Designing a minibinder against an HTH marR-type protein

The target is an HTH marR-type domain-containing protein from Nocardioides.

Target sequence: MAGNEALEQRSEQARSIAAVFSRLETQRRAWEQRTPLGVSEMRLLWVLQEPDEWTLRDIAEHLGLEQSTVNRQVNAAVAAGLVTKLRGDDQPTYQFRASDQGARMFESCAGQMLDRYQAALDELGDQGDLFVDLLDRFVDRLLADMDA

Starting binder sequence: MSEEEKKIKKEAEKIMDENRKLFHKIRKAGKKNGTEETDHEKRKLIREYERAQFALRGNKNVKEVKEALKLLNEALKKLLKKLS

Co-folded model of the target and the binder:
């Protein structure tokens, strides 16, 4: 009896969060359709905003894409002036960063969504920072299971 | 922007490059020795880097931004030590 109720409670929580993420994905898809940057450009620039030394291999691993696909997308972004190709003195391979133009375009495209996120966080009052922290830990745990 | 501020901005950009290299080492070490807590700490430091980068691109308070980047550099070194 008690074990069955605990199982039902866990199932309800998992279903609730899945429904929440489904609604969030719908909102993200609607936003992506209105952005002047294409989907692949937006995904690439999202990755490159994180400070790191990004190689094609690292980008492909992060996006879960074949390296040939990433090579094509990155080269197109470099040709479009959105991404800068760099090579360090002690590195045999190239690394990539958002160019200043790419960063500005990304920030312009993402700014409306970030403003909406901030407004939603403000509705949580004092709990906004806690919410971000808890969500970050939740997502990190899910990603750790995928990468293992 | 004065010549002094231009020099400070260039120094800050050099520190940002050093910080990117530290983030790279932290990612590699984190694959071997990372925990949920060190991963979370890394993401907090990423946000600090992004705030400094945004401020530096705006050419405002470059001296304060440079000092923040130095503090970030020390925090990244401490995190890397935890992962070693």
């Amino acid at each position: 009896m008690a074990g069955n109720e605990a199982l039902e409670q866990r199932s309800e929580q998992a279903r609730s969060i899945a429904a929440v993420f489904s609604r969030l994905e719908t909102q993200r898809r609607a936003w992506e359709q209105r952005t002047p940057l294409g989907v692949s450009e937006m995904r690439l620039l999202w990755v490159l905003q994180e400070p790191d030394e990004w190689t094609l291999r690292d980008i492909a691993e992060h996006l879960g894409l074949e390296q040939s696909t990433v090579n094509r997308q990155v080269n197109a972004a470099v040709a479009a002036g959105l991404v800068t190709k760099l090579r360090g003195d002690d590195q045999p391979t190239y690394q990539f960063r958002a160019s200043d133009q790419g960063a500005r375009m990304f920030e312009s495209c993402a700014g409306q969504m970030l403003d909406r996120y901030q407004a939603a966080l403000d509705e949580l009052g004092d709990q906004g920072d806690l919410f971000v922290d808890l969500l970050d830990r939740f997502v990190d745990r899910l990603l750790a299971d995928m990468d293992a | 922007m004065s010549e002094e501020e231009k020099k400070i901005k260039k120094e800050a950009e050099k520190i940002m490059d050093e910080n990117r290299k530290l983030f790279h080492k932290i990612r590699k070490a984190g694959k071997k020795n990372g925990t949920e807590e060190t991963d979370h700490e890394k993401r907090k430091l990423i946000r600090e880097y992004e705030r400094a980068q945004f401020a530096l691109r705006g050419n405002k308070n470059v001296k304060e931004v440079k000092e923040a980047l130095k503090l970030l550099n020390e925090a990244l070194k401490k995190l890397l030590k935890k992962l070693s």

All structures and effects on binding described here come from computation, not from experiment.

Step 1. Binder Glu36, in helix 2, forms a salt bridge with target Arg141. What follows from changing glutamate 36 to tyrosine?

Result: The variant ranks about the same, so the starting design remains the incumbent, the best design so far. Tyr36 finds no lasting partner, and binder His40 loses its hydrogen bond to target Asp136. The original salt bridge appears to contribute little.

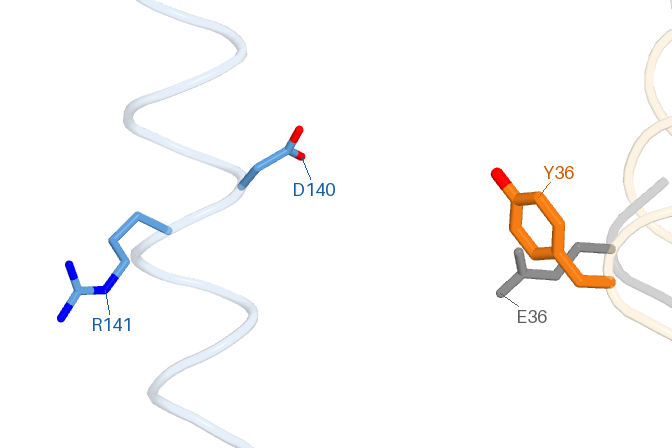
Glutamate 36 to tyrosine, with the old side chain in gray, the new one in orange, and target Asp140 and Arg141 in blue. The close-ups each come from a single predicted structure, whose polar contacts are dashed; only those that persist from model to model count as bonds in the text.

Step 2. Binder Tyr49, in helix 2, rests against Pro51 in a target loop. How does changing tyrosine 49 to phenylalanine affect the design?

Result: The substitution is predicted to improve binding and is carried forward. Phe49 still meets Pro51, whose nonpolar ring may prefer a neighbor without a hydroxyl. Elsewhere, binder Arg57 shifts its salt bridge from target Glu107 to Asp100, while binder Arg20 and His40 lose contact with target Pro51 and Asp136, respectively.

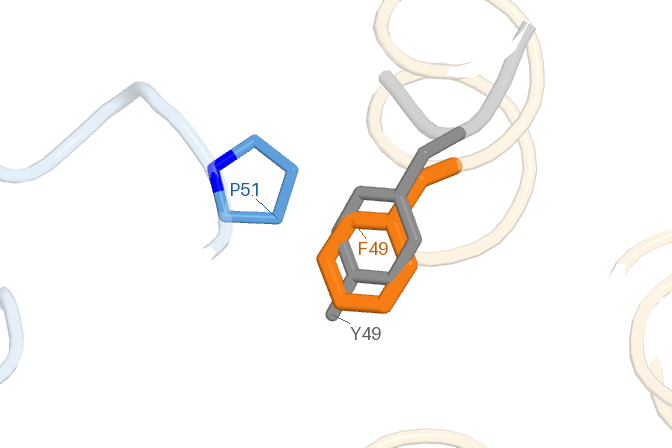
Tyrosine 49 to phenylalanine, beside target Pro51.

Step 3. In the new incumbent, binder Glu36 has no consistent partner on the target. What does glutamate 36 to tyrosine do in this setting?

Result: The ranking is essentially unchanged, and the incumbent stays. Tyr36 hydrogen-bonds to the backbone of target Arg137 and lies against Asp140 and Arg141. Binder Arg47 gains a salt bridge while binder Lys42 and Arg57 lose theirs, so gains and losses may cancel.

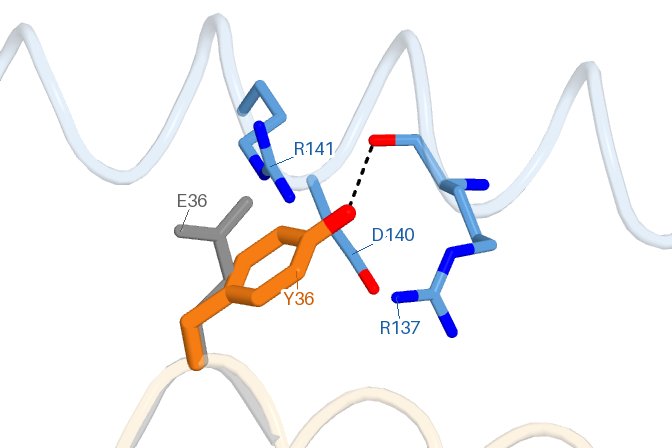
Glutamate 36 to tyrosine near target Arg137, Asp140 and Arg141, with the old binder overlaid on the new pose.

Step 4. Binder Arg20, in helix 1, lies against target Asp52 and Arg97, despite sharing the latter's positive charge. What happens on changing arginine 20 to asparagine?

Result: The variant ranks far worse and is dropped. It cannot be placed reliably on the target, so its contacts are unknown. Asparagine may be too short to fill the space that arginine occupies, outweighing any relief from charge repulsion.

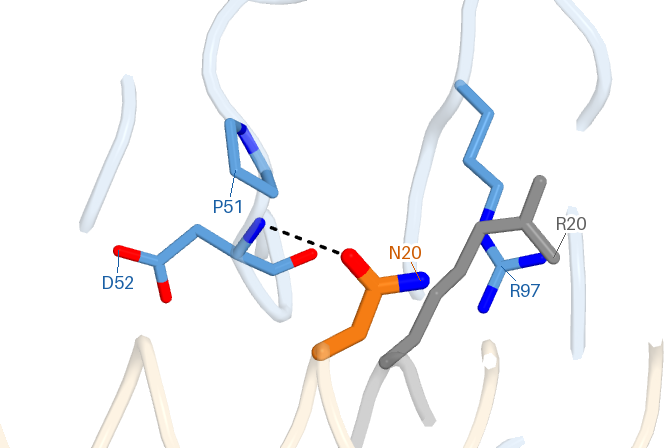
Arginine 20 to asparagine, with target Pro51, Asp52 and Arg97.

Step 5. Binder Lys42, in helix 2, makes a salt bridge with target Glu50. How does lysine 42 to histidine fare?

Result: It comes out behind in the prediction, and Lys42 stays. His42 makes no sustained contact with the target. Being shorter and mostly uncharged at neutral pH, histidine is probably a poorer partner for the glutamate.

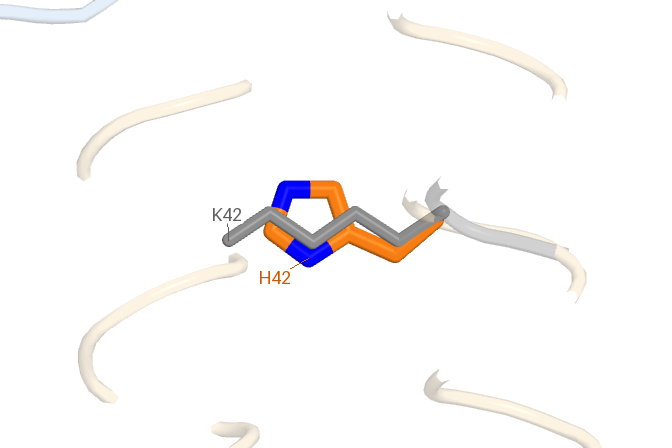
Lysine 42 to histidine, with the old binder overlaid on the new pose.

Step 6. In helix 1, binder His24 hydrogen-bonds to target Asp52 and touches Glu53, while binder Arg27 forms salt bridges with target Asp52 and Asp58. What is the joint effect of histidine 24 to tyrosine and arginine 27 to histidine?

Result: The pair is predicted to impair binding severely and is discarded. No dependable model of the complex emerges. Losing a positive charge beside this acidic patch could be responsible, as could the bulk of tyrosine, but the two effects cannot be separated.

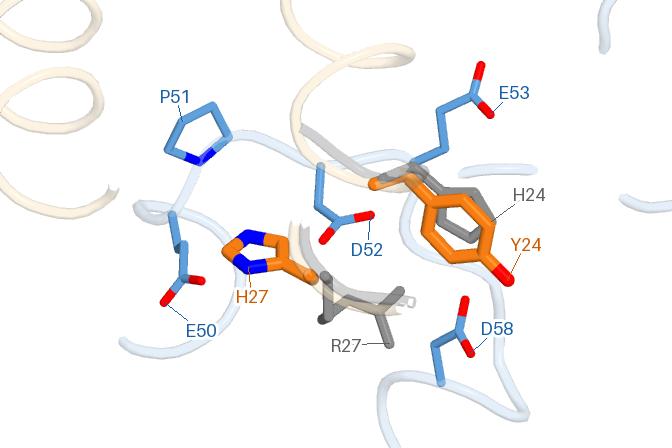
Histidine 24 to tyrosine and arginine 27 to histidine, with the variant overlaid on the earlier pose near target Asp52, Glu53 and Asp58.

Step 7. In helix 2, binder Glu36 lacks a stable contact, and binder Glu50 only grazes target Gln49 and Pro51. What comes of combining glutamate 36 to tyrosine with glutamate 50 to glutamine?

Result: This design ranks better and becomes the incumbent, with both substitutions kept. Binder Gln50 hydrogen-bonds to the backbone of target Gln49, Tyr36 has no settled partner, and binder Lys42 loses its salt bridge. Since Tyr36 alone makes little difference in step 3, Gln50 likely supplies the gain, by itself or together with the tyrosine. Its amide can donate a hydrogen bond and removes a negative charge near an acidic loop.

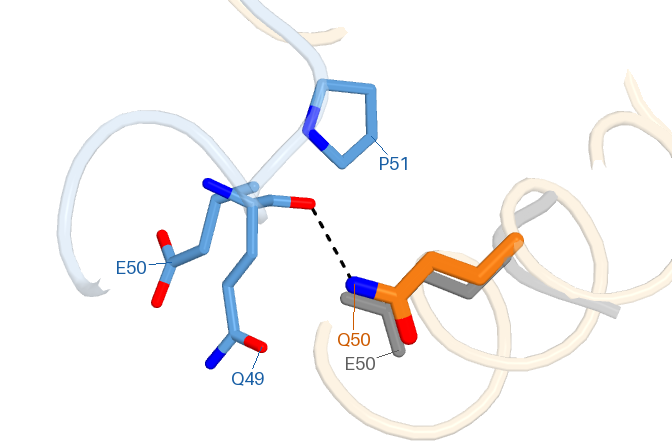
Binder glutamate 50 to glutamine, beside target Gln49, Glu50 and Pro51.

Step 8. Binder Asp39, in helix 2, has no persistent contact in the incumbent, though it sits near target Asp140 in the starting design. What does aspartate 39 to arginine do?

Result: The variant comes out ahead in the prediction and takes over as incumbent. Arg39 lies against target Asp140 and forms a salt bridge with it, while binder Tyr36 gains a hydrogen bond to target Asp136. Reversing the charge probably turns an unfavorable neighbor of this acidic helix into an attractive one.

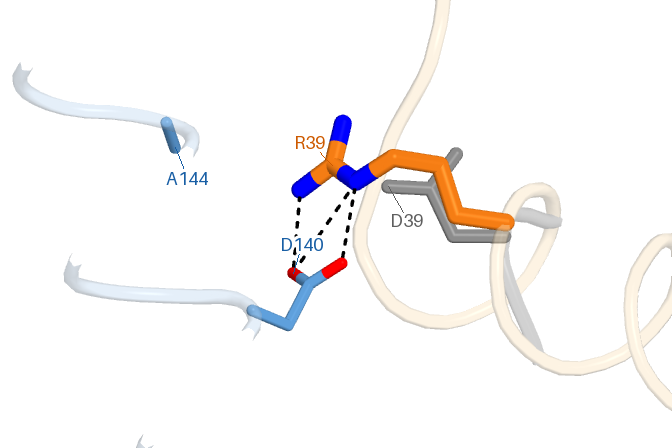
Aspartate 39 to arginine near target Asp140 and Ala144, with the old binder overlaid on the new pose.

Step 9. Binder Arg43, in helix 2, forms salt bridges with target Asp136 and Asp140, and binder Phe49 sits against target Pro51. How does the design respond to arginine 43 to threonine plus phenylalanine 49 to valine?

Result: It ranks worse, and neither substitution is kept. Thr43 does not engage the target, Val49 still touches Pro51, and binder His24 and Tyr36 lose their hydrogen bonds. The missing salt bridges are a plausible cause, but the smaller side chain at position 49 may also matter.

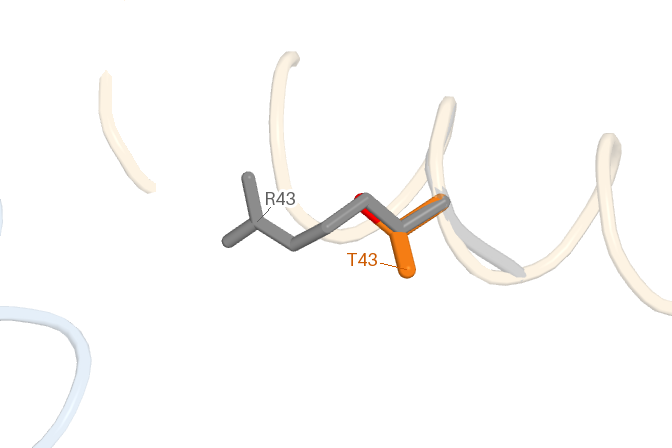
Arginine 43 to threonine, with the old binder overlaid on the new pose.

Step 10. Binder Asn19, in helix 1, makes no regular contact with the target. What is the effect of asparagine 19 to glutamine?

Result: Predicted binding stays about level, and the incumbent is retained. Gln19 is likewise without a target partner, so lengthening this amide side chain seems to matter little to the interface.

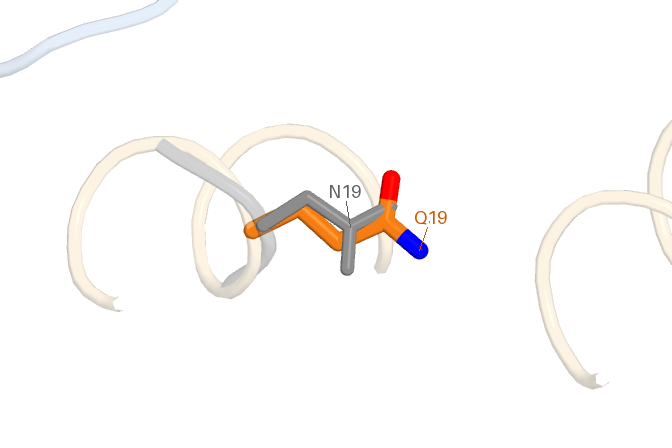
Asparagine 19 to glutamine on the binder.

Step 11. Binder Arg20 still leans on target Asp52 and Arg97. Where does arginine 20 to glutamine leave the design?

Result: The variant falls behind in the prediction, so Arg20 remains. Gln20 touches target Pro51 and Arg97 and hydrogen-bonds to the backbone of Asp52, and binder Lys42 regains its salt bridge. These contacts do not explain the decline. Taken with step 4, the outcome suggests that this position benefits from arginine's length, its charge near the acidic loop, or both.

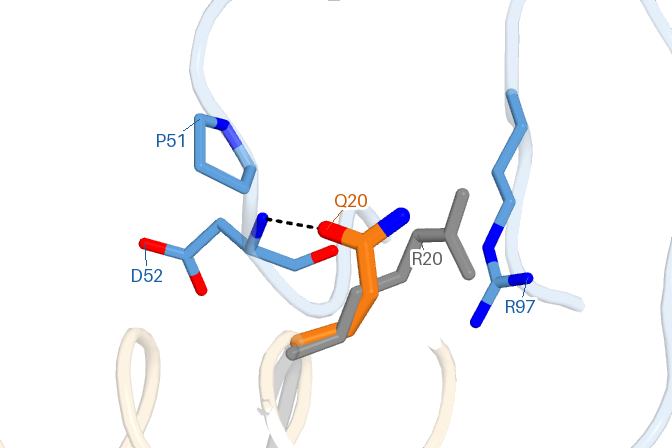
Arginine 20 to glutamine, with target Pro51, Asp52 and Arg97.

Step 12. Binder Phe23, in helix 1, contacts target Pro51, and binder Arg43 pairs with target Asp136 and Asp140. What follows from phenylalanine 23 to leucine together with arginine 43 to tyrosine?

Result: The combination is predicted to impair binding and is set aside. Leu23 keeps the proline contact, but Tyr43 only brushes target Glu50. As in step 9, the loss of arginine's salt bridges may be costly, although a contribution from the other substitution cannot be excluded.

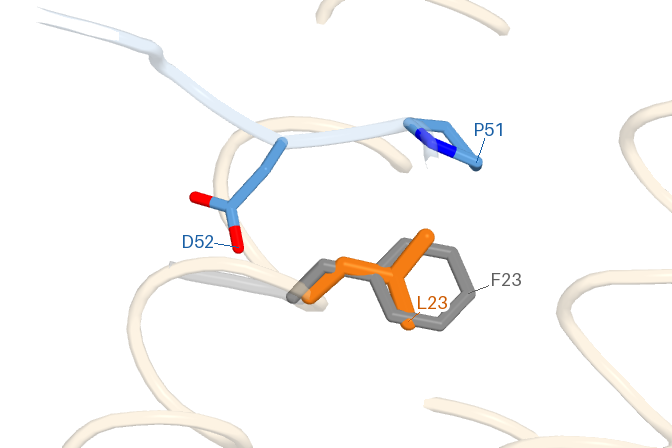
Phenylalanine 23 to leucine, beside target Pro51 and Asp52.

Step 13. Binder Arg39 lies against target Asp140 in a salt bridge. How does arginine 39 to glutamine compare?

Result: Glutamine ranks worse, and the incumbent holds. Gln39 makes only glancing contact with Asp140. With arginine ahead of both an acidic and a neutral residue here, a long, positively charged side chain appears to be what suits the site.

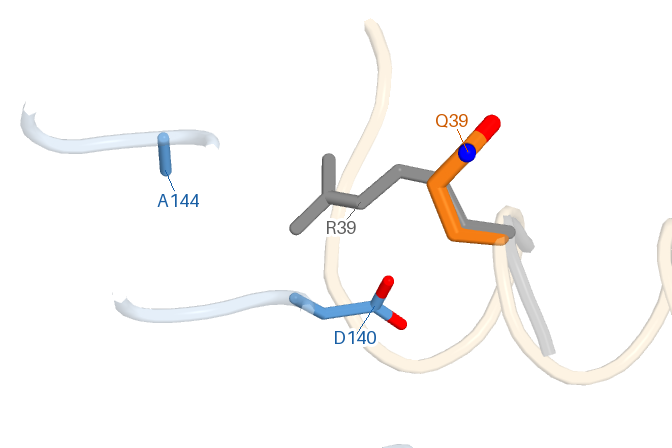
Arginine 39 to glutamine, near target Asp140 and Ala144.

Step 14. The ring of binder Phe49 rests on target Pro51. What happens with phenylalanine 49 to asparagine?

Result: The prediction puts this variant behind, so Phe49 is kept. Asn49 still reaches the proline, and binder Arg27 gains contact with target Trp54. A small polar amide probably covers proline less well than a nonpolar ring does, which fits the preference for phenylalanine over the more polar tyrosine.

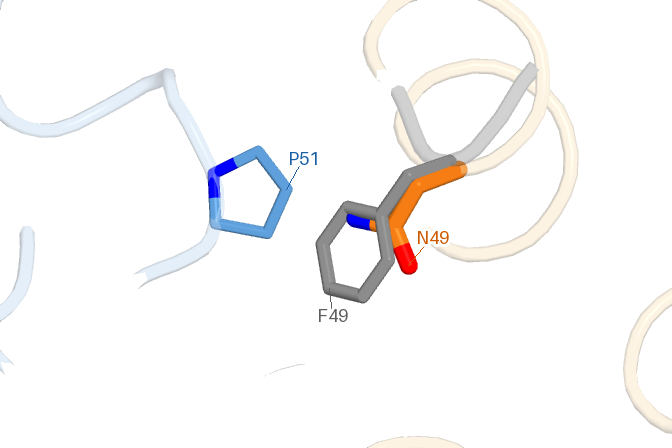
Phenylalanine 49 to asparagine, beside target Pro51.

Step 15. Binder Tyr36 hydrogen-bonds to target Asp136 and lies along Arg137 and Asp140, while binder Arg43 forms salt bridges with the same aspartates. What do tyrosine 36 to glutamine and arginine 43 to glutamine do together?

Result: The design ranks worse and is not carried forward. Gln36 hydrogen-bonds to target Asp133 and Asp136, whereas Gln43 merely skims target Glu50. Neutral hydrogen bonds apparently do not make up for the combined loss of the ring and the charge, though neither substitution can be singled out.

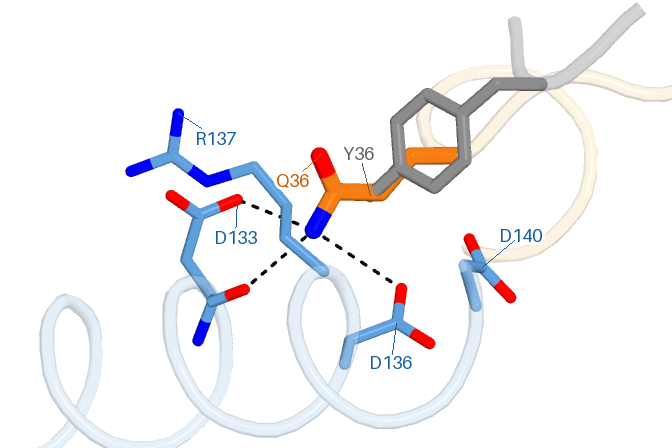
Tyrosine 36 to glutamine, with target Asp133, Asp136, Arg137 and Asp140.

Step 16. Binder Ile46, in helix 2, sits against target Glu50 and Pro51. What does isoleucine 46 to tyrosine bring?

Result: This substitution is predicted to impair binding, and Ile46 stays. Tyr46 keeps both neighbors and also reaches target Gln49, so lost contacts are not the explanation. The larger, more polar side chain may fit less comfortably against the loop.

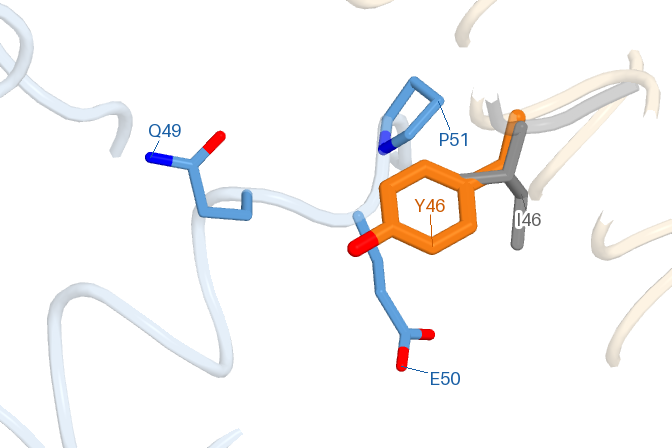
Isoleucine 46 to tyrosine, beside target Gln49, Glu50 and Pro51.

Step 17. Binder Tyr36 has its hydrogen bond to target Asp136 and its contacts with Arg137 and Asp140. What is the effect of returning tyrosine 36 to glutamate?

Result: The reversal ranks worse, leaving Tyr36 in place. Glu36 gives up those contacts and puts a negative charge near target Asp140, where repulsion is likely. The two residues rank about level in steps 1 and 3, so tyrosine's value seems to depend on the substitutions adopted since.

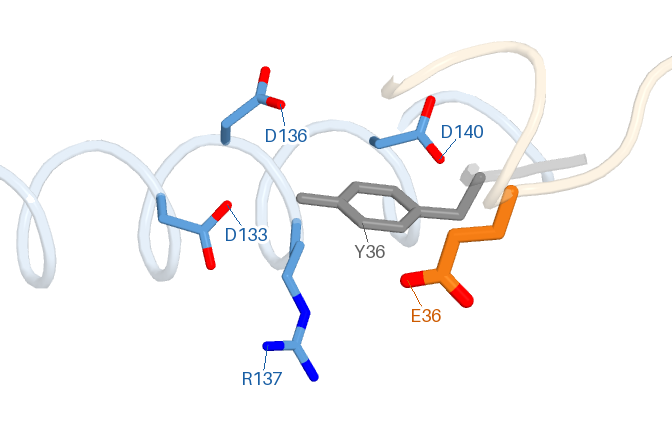
Tyrosine 36 to glutamate, with target Asp133, Asp136, Arg137 and Asp140.

Step 18. Binder Lys21, in helix 1, touches target Glu53. How does lysine 21 to methionine fare?

Result: There is little to separate the two designs in the prediction, and the incumbent stands. Met21 touches Glu53 as well, suggesting that this contact relies more on a long, flexible side chain than on charge.

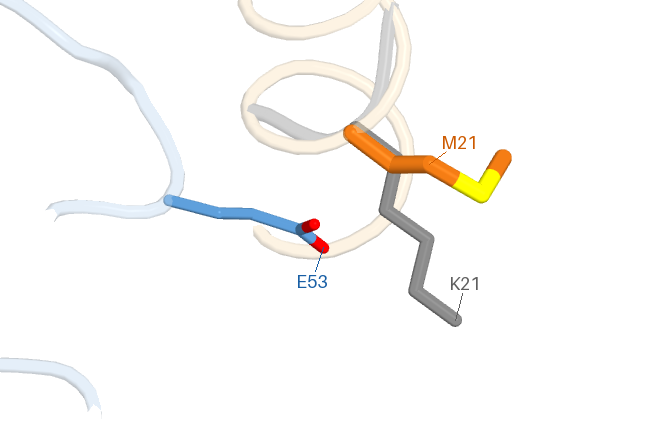
Lysine 21 to methionine, beside target Glu53.

The best design overall is the incumbent from step 8, which ranks far better than the start and has a confidently predicted interface. It carries glutamate 36 to tyrosine, aspartate 39 to arginine, tyrosine 49 to phenylalanine and glutamate 50 to glutamine.

Final binder sequence: MSEEEKKIKKEAEKIMDENRKLFHKIRKAGKKNGTYETRHEKRKLIREFQRAQFALRGNKNVKEVKEALKLLNEALKKLLKKLS

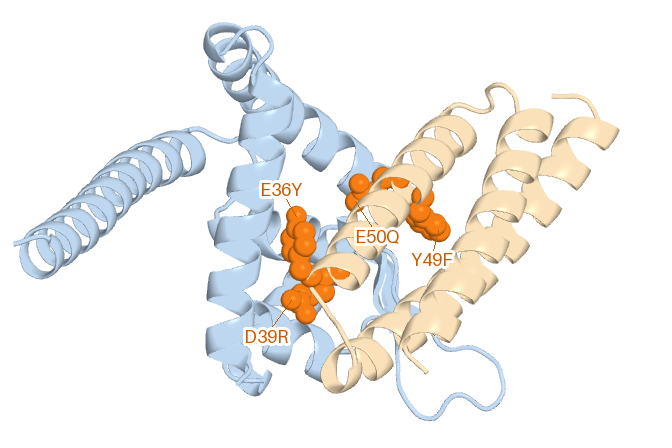
The final complex, with the target in pale blue, the binder in pale orange and the side chains that differ from the start as orange spheres.

For this target, the predictions favor nonpolar side chains around its Pro51 and long, positive ones facing its acidic patches. Binder Phe23, Ile46 and Phe49 gather at the proline, with neutral Gln50 hydrogen-bonding to the nearby target backbone. Binder Arg39 and Arg43 supply charge to the target helix bearing Asp136 and Asp140, where binder Tyr36 adds a ring and a hydrogen bond.

On helix 1, the modelled interface uses binder Arg20, His24 and Arg27 around target Asp52. Further salt bridges join binder Asp17 to target Arg97, binder Lys28 and Lys31 to target Asp58 and Glu61, and binder Arg57 to target Asp100 and Glu107, although these positions are untested. Binder positions 19 and 21 tolerate the substitutions tried.

The predictions argue against shortening and neutralizing binder Arg20, Arg39 or Lys42, restoring acids at positions 36, 39 or probably 50, putting a polar residue at 49, or enlarging 46 to tyrosine. They also favor keeping binder Phe23, His24, Arg27 and Arg43, though that evidence comes only from paired substitutions.